Designing an antibody against a Tardiphaga DUF6894 protein

A methionine sits on a strand of the DUF6894 domain-containing protein from unclassified Tardiphaga, with a glutamate on one side and a phenylalanine and another glutamate on the other. This mix of oily and acidic side chains runs through the site, and here an antibody Fv is set against it.

The target sequence is: MPLFYFHLVAARATVLDEDGIRLADREKALAYARDLMDELARSVKTTGSVIVVENDDDGEMFEVPPLGPSH

The starting heavy and light chains are: VH: EVQLVESGGGLVQPGGSLRLSCEASEINIGLSLMNWVRQAPGKGLEWVSIILSPSLINYADSVKGRFTISRDNSKNTMYLQMNSLRAEDTAVYYCARVNMRTSKVFWGQGTLVTVSS VL: QSVLTQPPSVSAAPGQKVTISCSGSSSNSASYRISWYQQLPGTAPKLLIYDNNKRQSGIPDRFSGSKSGTSATLGITGLQTGDEADYYCGTGDFNNLRLVFGGGTKLTVL

Here is the predicted structure of the unmutated complex.
């Protein structure tokens, strides 16, 4: 299973994920990232932050923006 | 084989403008943390700008307000729009991909920009 | 402010060993992941070492990297005349969304 890292990125601060999590695919990684964003959105310190997902297999990185208002 | 190919360098007068291009192959530039790094003749490496997304962009203080980094994912190409050029902007400009976790940098071959009367 | 300091030059004879230092001056330097690049005259920088001590594919094992605290070291054993080049350390300073490079070290093989 691919190893994915979930970095927290803001304009003036970055918290790198040093451990990573093995997940089956990109869809699972996106779901995990969105759950992280939901949890962080309940905290004031996440304003303006995004999750950057790194796939260790190919070094690809993609930004997962905050979810919109509740559905 | 992954390649980064810069183009658009040349001779320009002070106050002029140039647009540099970096075309990537075998990587997706829209899924890459991309940079411009420059090297003046006989000098060291100087970071210029970084982009991951429209919301994740930064510039060196020496170029803020004059240079704009962008990309066109449909062409797999990154750009550096350079305005109000000065003699001290004379350098070889490298396109570079960095891994955020390891600081591993992959370099293009560079394109020369000369700012001279 | 993040600064990476390298000696301006080093030299040694063929077959010998050299080390090149890279020292961070900021409080964040201890957390930096250092990479090392070789630049032959008239060419682009070439990755040697990343993540402090991992060798890039295709790089001979006579090149090595290490880091302790705010100081990193590139080691080159069995020096060859083709190793004569400029060497740079670099890092991602991602708290400030930027890259930082050392001033470079000219290696002369005499």

All structures and binding outcomes here are computed, and none has been tested by experiment. Numbering runs sequentially along each chain and follows no antibody scheme. Antibody residues are marked heavy or light, and the rest belong to the target.

In the starting model, heavy Leu31 lies against Glu60, Met61 and Phe62, making a backbone-to-backbone hydrogen bond with Met61. Heavy Met100 rests among His7, Val9, Leu16 and Met61, while the light chain reaches Thr14 and Glu18. Each variant is made from the baseline, the best design so far, and its mutations carry forward only if it improves on that design.

Heavy N28H, S55K and R97K come first, and predicted binding is far worse. In the baseline, heavy Asn28 grazes Glu60, heavy Ser55 hydrogen bonds to Glu63, and heavy Arg97 bonds to the backbone of Asp58 and Gly59. Lysine keeps arginine's charge but lacks its broad fan of hydrogen bond donors. That may matter, but the variant has no reliable pose to confirm it.

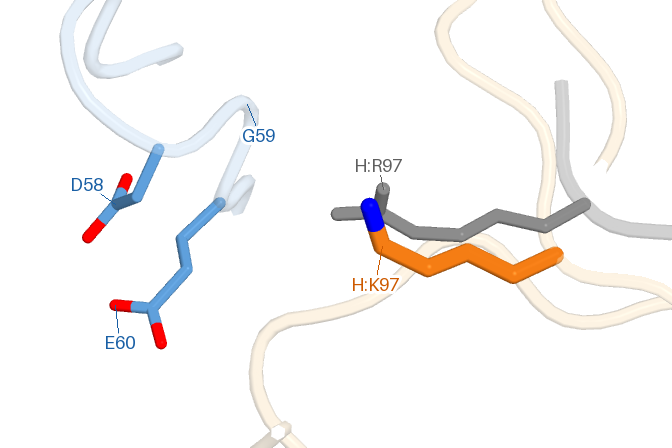
Heavy R97K near target Asp58, Gly59 and Glu60, with the old side chain gray, the new one orange and the target's residues blue. In every panel, a dashed line is a polar contact in that particular model; the text counts only contacts that most of the models share.

The model suggests that heavy L52W with R97A leaves affinity far lower than before. Tryptophan may be too bulky where heavy Leu52 meets Val52, and alanine cannot replace the hydrogen bonds of heavy Arg97. The model cannot place this variant with confidence, so both reasons are inferences.

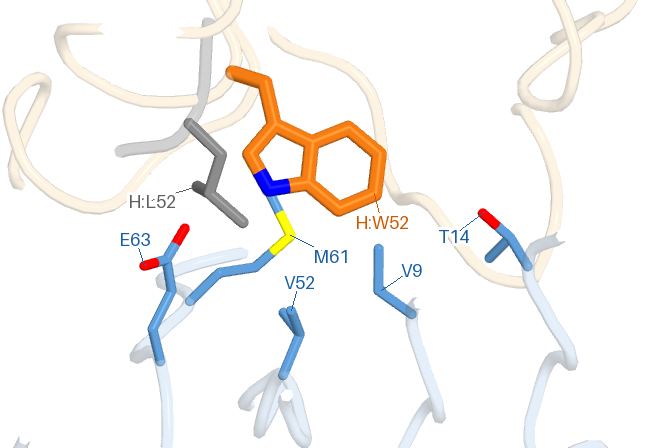
Heavy L52W with target Val52, Met61 and Glu63.

Swapped into the baseline, heavy M100R with light S29T and N95V severely impairs predicted binding. No clear pose emerges, but arginine would bring a charge into the largely oily patch around heavy Met100. Valine also lacks the polar side chain of light Asn95, which bonds to the Thr14 backbone. Light Ser29 has no regular contact to lose.

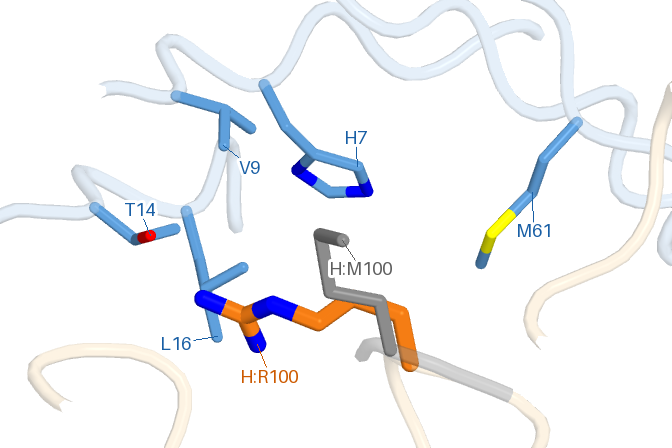
Heavy M100R, overlaid on the baseline pose, with target His7, Val9, Leu16 and Met61.

For heavy L52N with light N95Q, the prediction against the baseline is worse. Asparagine is close to leucine in size but is a polar partner for Val52, and the longer glutamine may misplace the bond to Thr14. With the pose uncertain, neither mutation can be singled out.

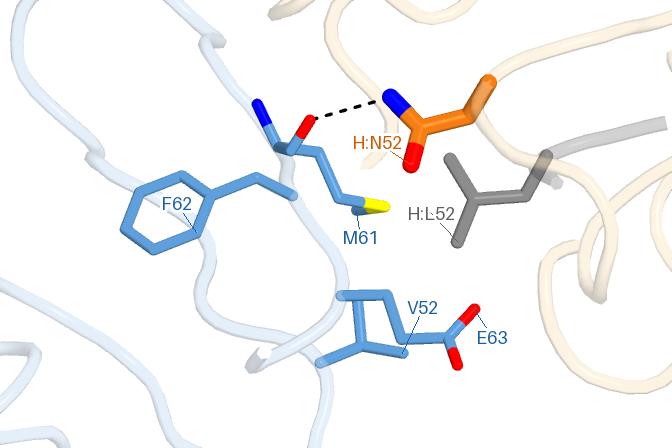
Heavy L52N with target Val52, Met61, Phe62 and Glu63.

The model suggests that light Y32R leaves affinity about where it was. Neither tyrosine nor arginine holds a steady contact with the target, which probably explains the tolerance. Elsewhere, light Phe94 takes over contact with His7 and Leu16 from heavy Met100, and heavy Arg101 gains a hydrogen bond to Tyr5. The starting design remains the baseline.

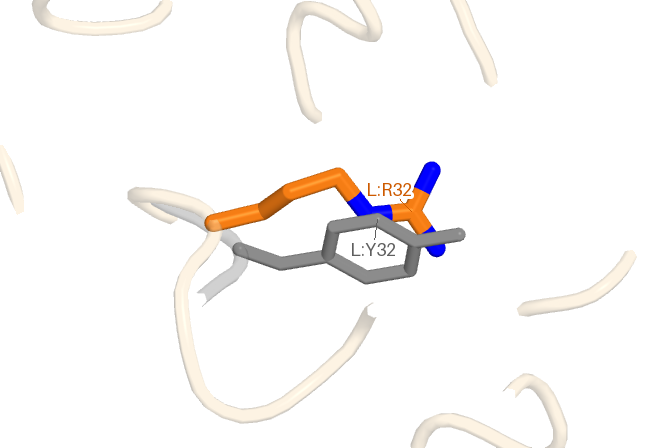
Light Y32R, with no target residue close enough to draw.

Introducing heavy N28T, G30P and L31A weakens predicted binding. All three positions face the strand around Met61. Alanine removes most of the side chain that heavy Leu31 lays against it, and proline in place of glycine restricts the neighboring backbone. Either could disturb the pairing with Met61, though the new arrangement is unresolved.

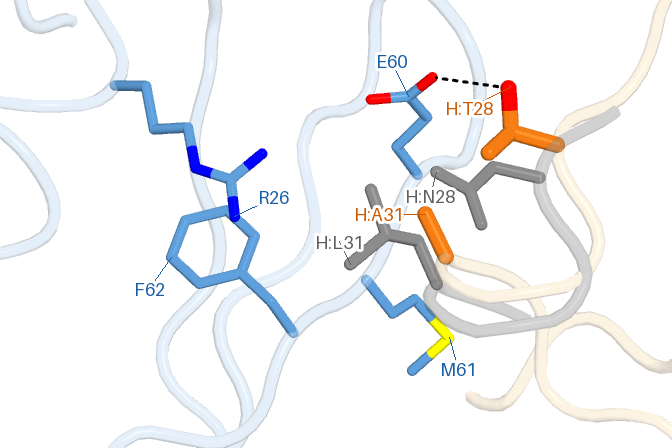
Heavy L31A and N28T with target Arg26, Glu60, Met61 and Phe62.

Heavy L31I with light F94M is predicted to be far worse than the baseline. Both mutations stay hydrophobic, yet the model finds no convincing fit. Isoleucine branches next to the backbone that bonds to Met61, and methionine lacks the flat ring of light Phe94, which rests on Thr14. Shape may count as well as oiliness.

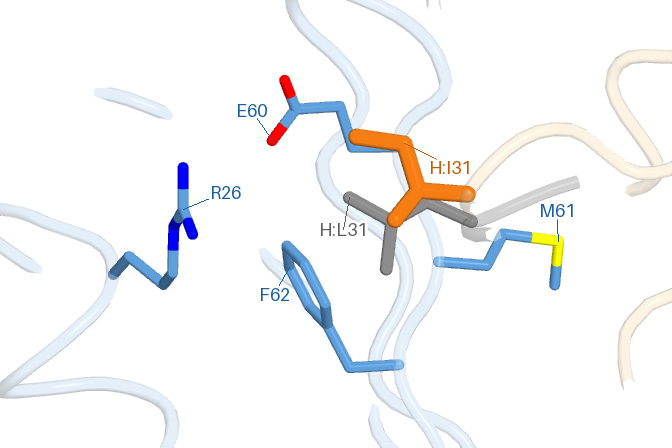
Heavy L31I with target Arg26, Glu60, Met61 and Phe62.

The model suggests that heavy L56K leaves affinity higher than before. Where leucine touches Val9, lysine lies along Val50 and hydrogen bonds to the backbone of Gly48. Its long carbon stem and polar tip seem to suit an oily surface with a backbone partner beyond it. Heavy Leu31 also gains contact with Arg26, while heavy Ser55 loses its bond to Glu63. This variant becomes the baseline.

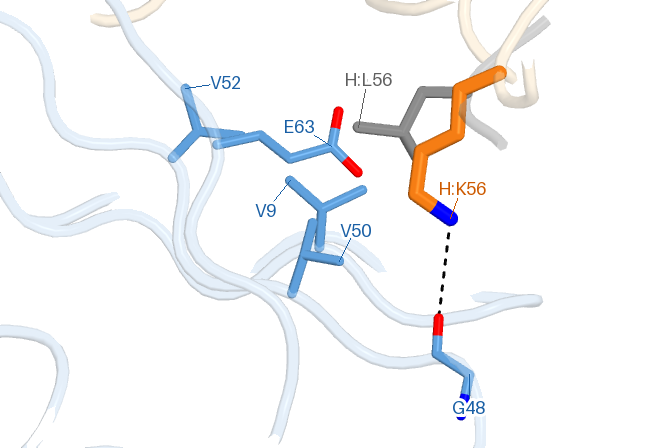
Heavy L56K with target Val9, Gly48 and Val50.

Swapped into that baseline, heavy N99S with light N95D boosts predicted binding. Heavy Asn99 by now only brushes Glu54 and Gly59, whereas the shorter serine makes a hydrogen bond to Glu54. Light Asp95 keeps the bond to the Thr14 backbone, and heavy Met100 picks up Val9. The serine offers the more visible explanation, but the two mutations arrive together, and both are kept.

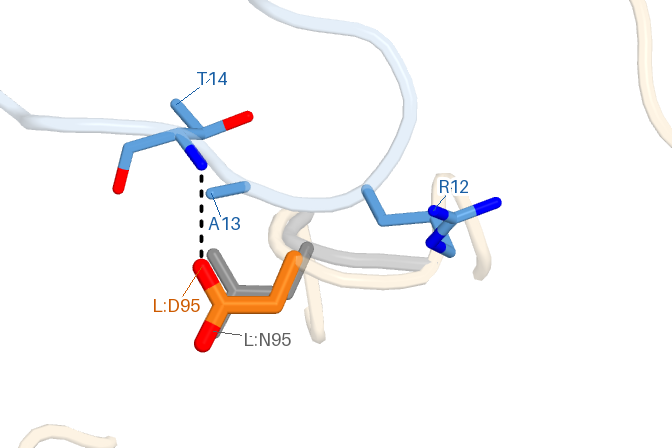
Light N95D with target Arg12, Ala13 and Thr14.

Heavy N28S alone comes out worse in the prediction. Asparagine's faint touch on Glu60 disappears with serine, and heavy Met100 loses Val9. Heavy Asn28 may help shape its loop, but such small contact changes do not fully explain the drop.

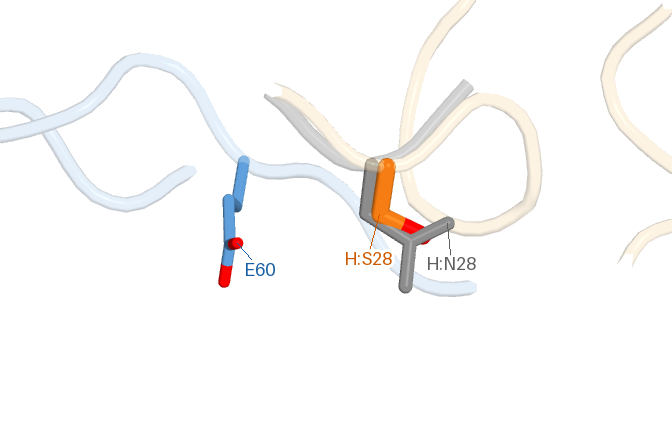
Heavy N28S with target Glu60.

According to the model, heavy L31F, L33P and L52I leave affinity far lower. The three leucines cover Glu60, Met61 and Val52 between them, so much of the packing around the target's methionine changes at once. There is no dependable pose, but a larger ring, a constrained backbone and a shifted branch could each spoil the fit.

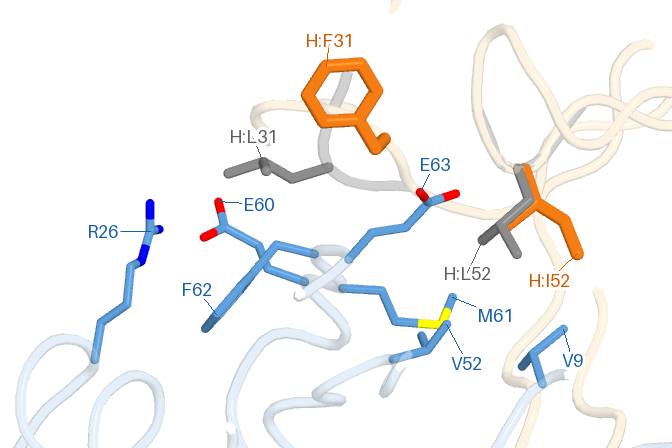
Heavy L31F and L52I, overlaid on the baseline pose, with target Val52, Glu60, Met61 and Phe62.

Placing heavy S99W and M100W in the baseline sharply reduces predicted binding. Heavy Ser99 and the backbone of heavy Met100 both bond to Glu54, while the methionine side chain fits among His7, Val9, Leu16 and Val52. Two rigid tryptophans probably crowd this space, and the model settles on no clear alternative.

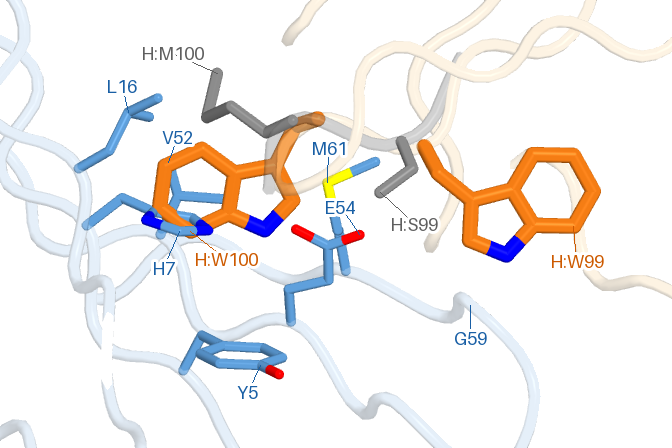
Heavy M100W and S99W, overlaid on the baseline pose, with target His7, Val52, Glu54 and Met61.

With heavy V98W and M100T, the computed result is far worse than the baseline. Heavy Val98 only skims Met61, but that need not mean there is room for tryptophan. Threonine, shorter and more polar than methionine, would probably leave the oily patch underfilled. The pose is too uncertain to tell these effects apart.

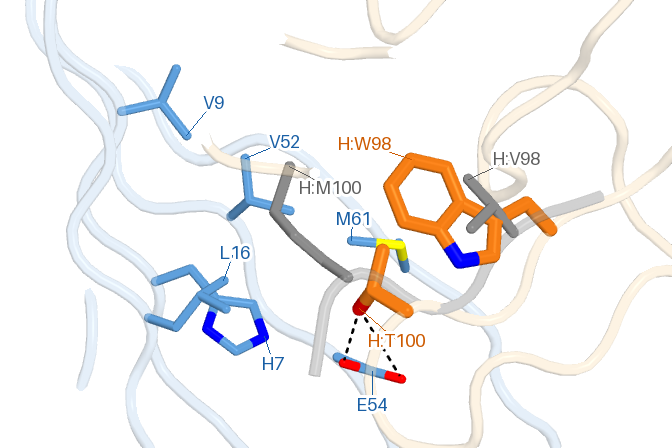
Heavy M100T and V98W with target His7, Val9, Leu16, Val52 and Met61.

The model suggests that heavy L31F with light F94R leaves affinity far lower than before. One mutation adds a ring beside Glu60 and Met61, and the other trades the ring at Thr14 for a flexible, charged chain. Both positions make backbone hydrogen bonds that a poor side chain fit could disrupt, although no trustworthy pose shows this.

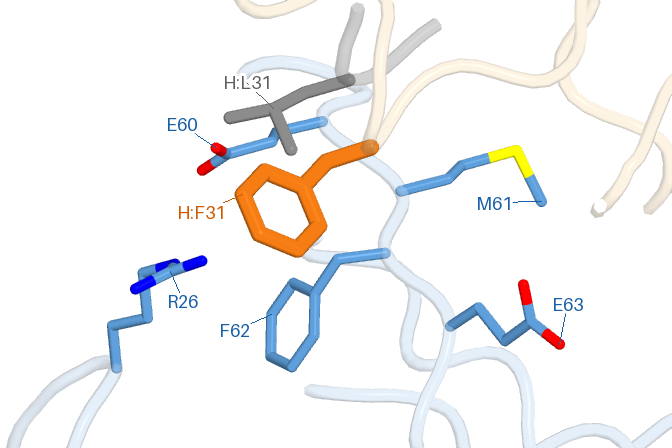
Heavy L31F with target Arg26, Glu60, Met61 and Phe62.

Swapped into the baseline, heavy K56L with light S31D and Y32R improves predicted binding. Heavy position 56 returns to leucine, giving up Val9, Val50 and Gly48 to rest against Glu63. Heavy Ser55 recovers its bond to Glu63 and heavy Leu52 gains Met61, while heavy Met100 loses Val9.

Neither light chain position touches the target steadily, before or after. Since lysine beat leucine earlier and light Y32R alone was neutral, the gain may depend on light Asp31 or on the changed background, and the contacts do not settle which. All three mutations carry forward.

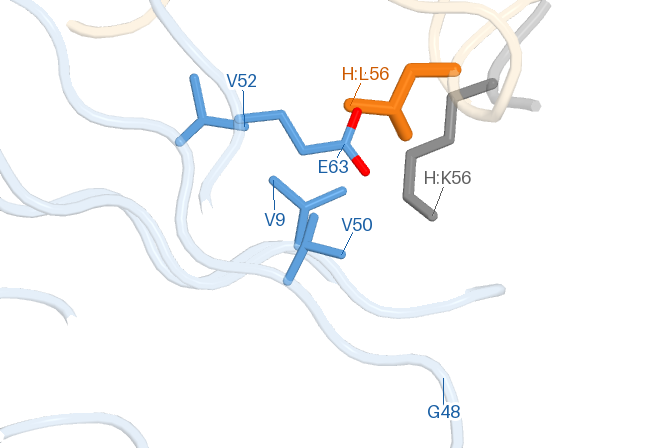
Heavy K56L with target Val9, Gly48, Val50 and Glu63.

For heavy L31R and S55N with light D95M, the prediction is far worse. Heavy Arg31 keeps the backbone bond to Met61 and forms a salt bridge with Glu60, but it also sits near the like charge of Arg26. Meanwhile, heavy Asn55 loses the hydrogen bond to Glu63 and light Met95 loses the one to Thr14, leaving both with only glancing contact.

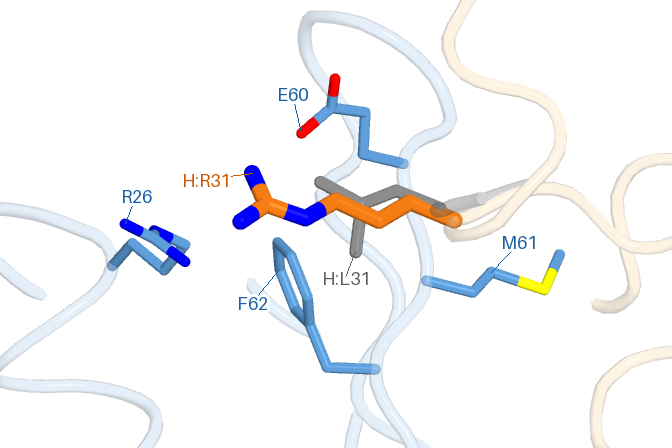
Heavy L31R with target Arg26, Glu60, Met61 and Phe62.

The model suggests that heavy L31R and T102N with light D95N leave affinity roughly unchanged. Arginine again meets both Glu60 and Arg26, so attraction and repulsion may offset each other. Light Asn95 preserves the Thr14 bond, and heavy position 102 has no stable contact either way. Because arginine is tolerated here, the previous drop more likely stems from heavy S55N, light D95M or both. The baseline stands.

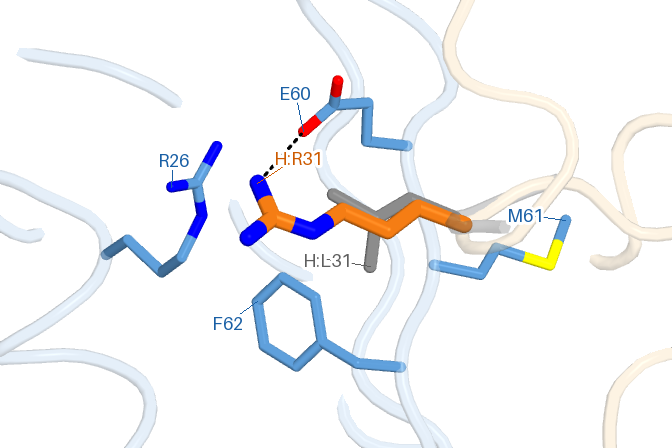
Heavy L31R beside target Arg26 and the stretch from Glu60 to Phe62.

Introducing heavy L31N and S99R with light Q56P does not appreciably alter predicted binding. Heavy Asn31 retains the backbone bond to Met61 and touches Glu60 and Phe62. Heavy Arg99 exchanges serine's bond to Glu54 for one to the Asp56 backbone and lies against Gly59, apparently a fair trade. Light position 56 has no steady contact before or after, and none of these mutations is kept.

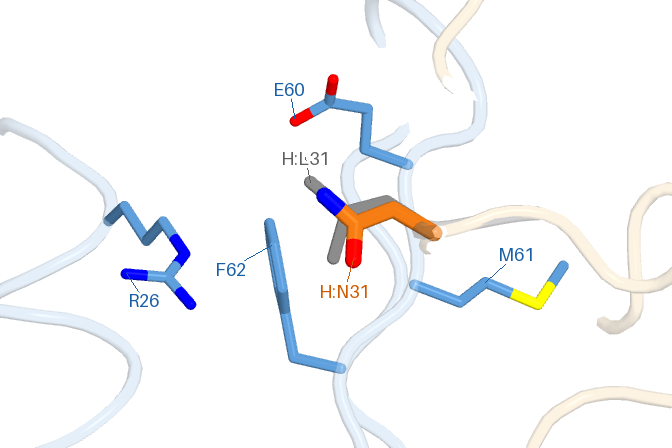
Heavy L31N with target Arg26, Glu60, Met61 and Phe62.

The best design overall is: VH: EVQLVESGGGLVQPGGSLRLSCEASEINIGLSLMNWVRQAPGKGLEWVSIILSPSLINYADSVKGRFTISRDNSKNTMYLQMNSLRAEDTAVYYCARVSMRTSKVFWGQGTLVTVSS VL: QSVLTQPPSVSAAPGQKVTISCSGSSSNSADRRISWYQQLPGTAPKLLIYDNNKRQSGIPDRFSGSKSGTSATLGITGLQTGDEADYYCGTGDFDNLRLVFGGGTKLTVL

It differs from the start by heavy N99S and light S31D, Y32R and N95D. Its predicted binding is far better than that of the starting design, although confidence in the modelled interface is only moderate.

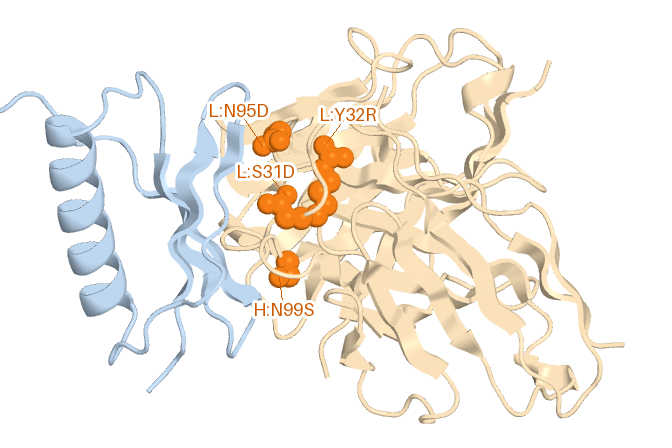
The whole final complex, with the target pale blue, the antibody pale orange and the side chains that differ from the start as orange spheres.

The predictions favor a binder that covers the target's oily patch with medium-sized hydrophobic side chains: leucines at heavy 33 and 52 around Met61 and Val52, and methionine at heavy 100 against His7, Val52 and Met61. Heavy 31 should keep its backbone bond to Met61. Leucine does this, and arginine and asparagine can too, whereas alanine, isoleucine and phenylalanine appear there only in losing combinations.

Around that patch, the predictions favor well-placed hydrogen bonds. Serines at heavy 53 and 55 meet Glu63, serine at heavy 99 meets Glu54, heavy Arg97 holds the backbone of Asp58 and Gly59, and heavy Arg101 engages Tyr5 and Glu54. Light Arg33 pairs with Glu18, while light Phe94 and an aspartate or asparagine at light 95 hold Thr14. Heavy 56 can take leucine or lysine depending on the background, and heavy 28 does better with asparagine than with serine.

The predictions disfavor tryptophans in the middle of the interface, prolines in the first heavy chain loop, and replacements for heavy Arg97, heavy Met100 or light Phe94. These warnings come from mutations made in groups, so they apply more firmly to the combinations than to any one residue.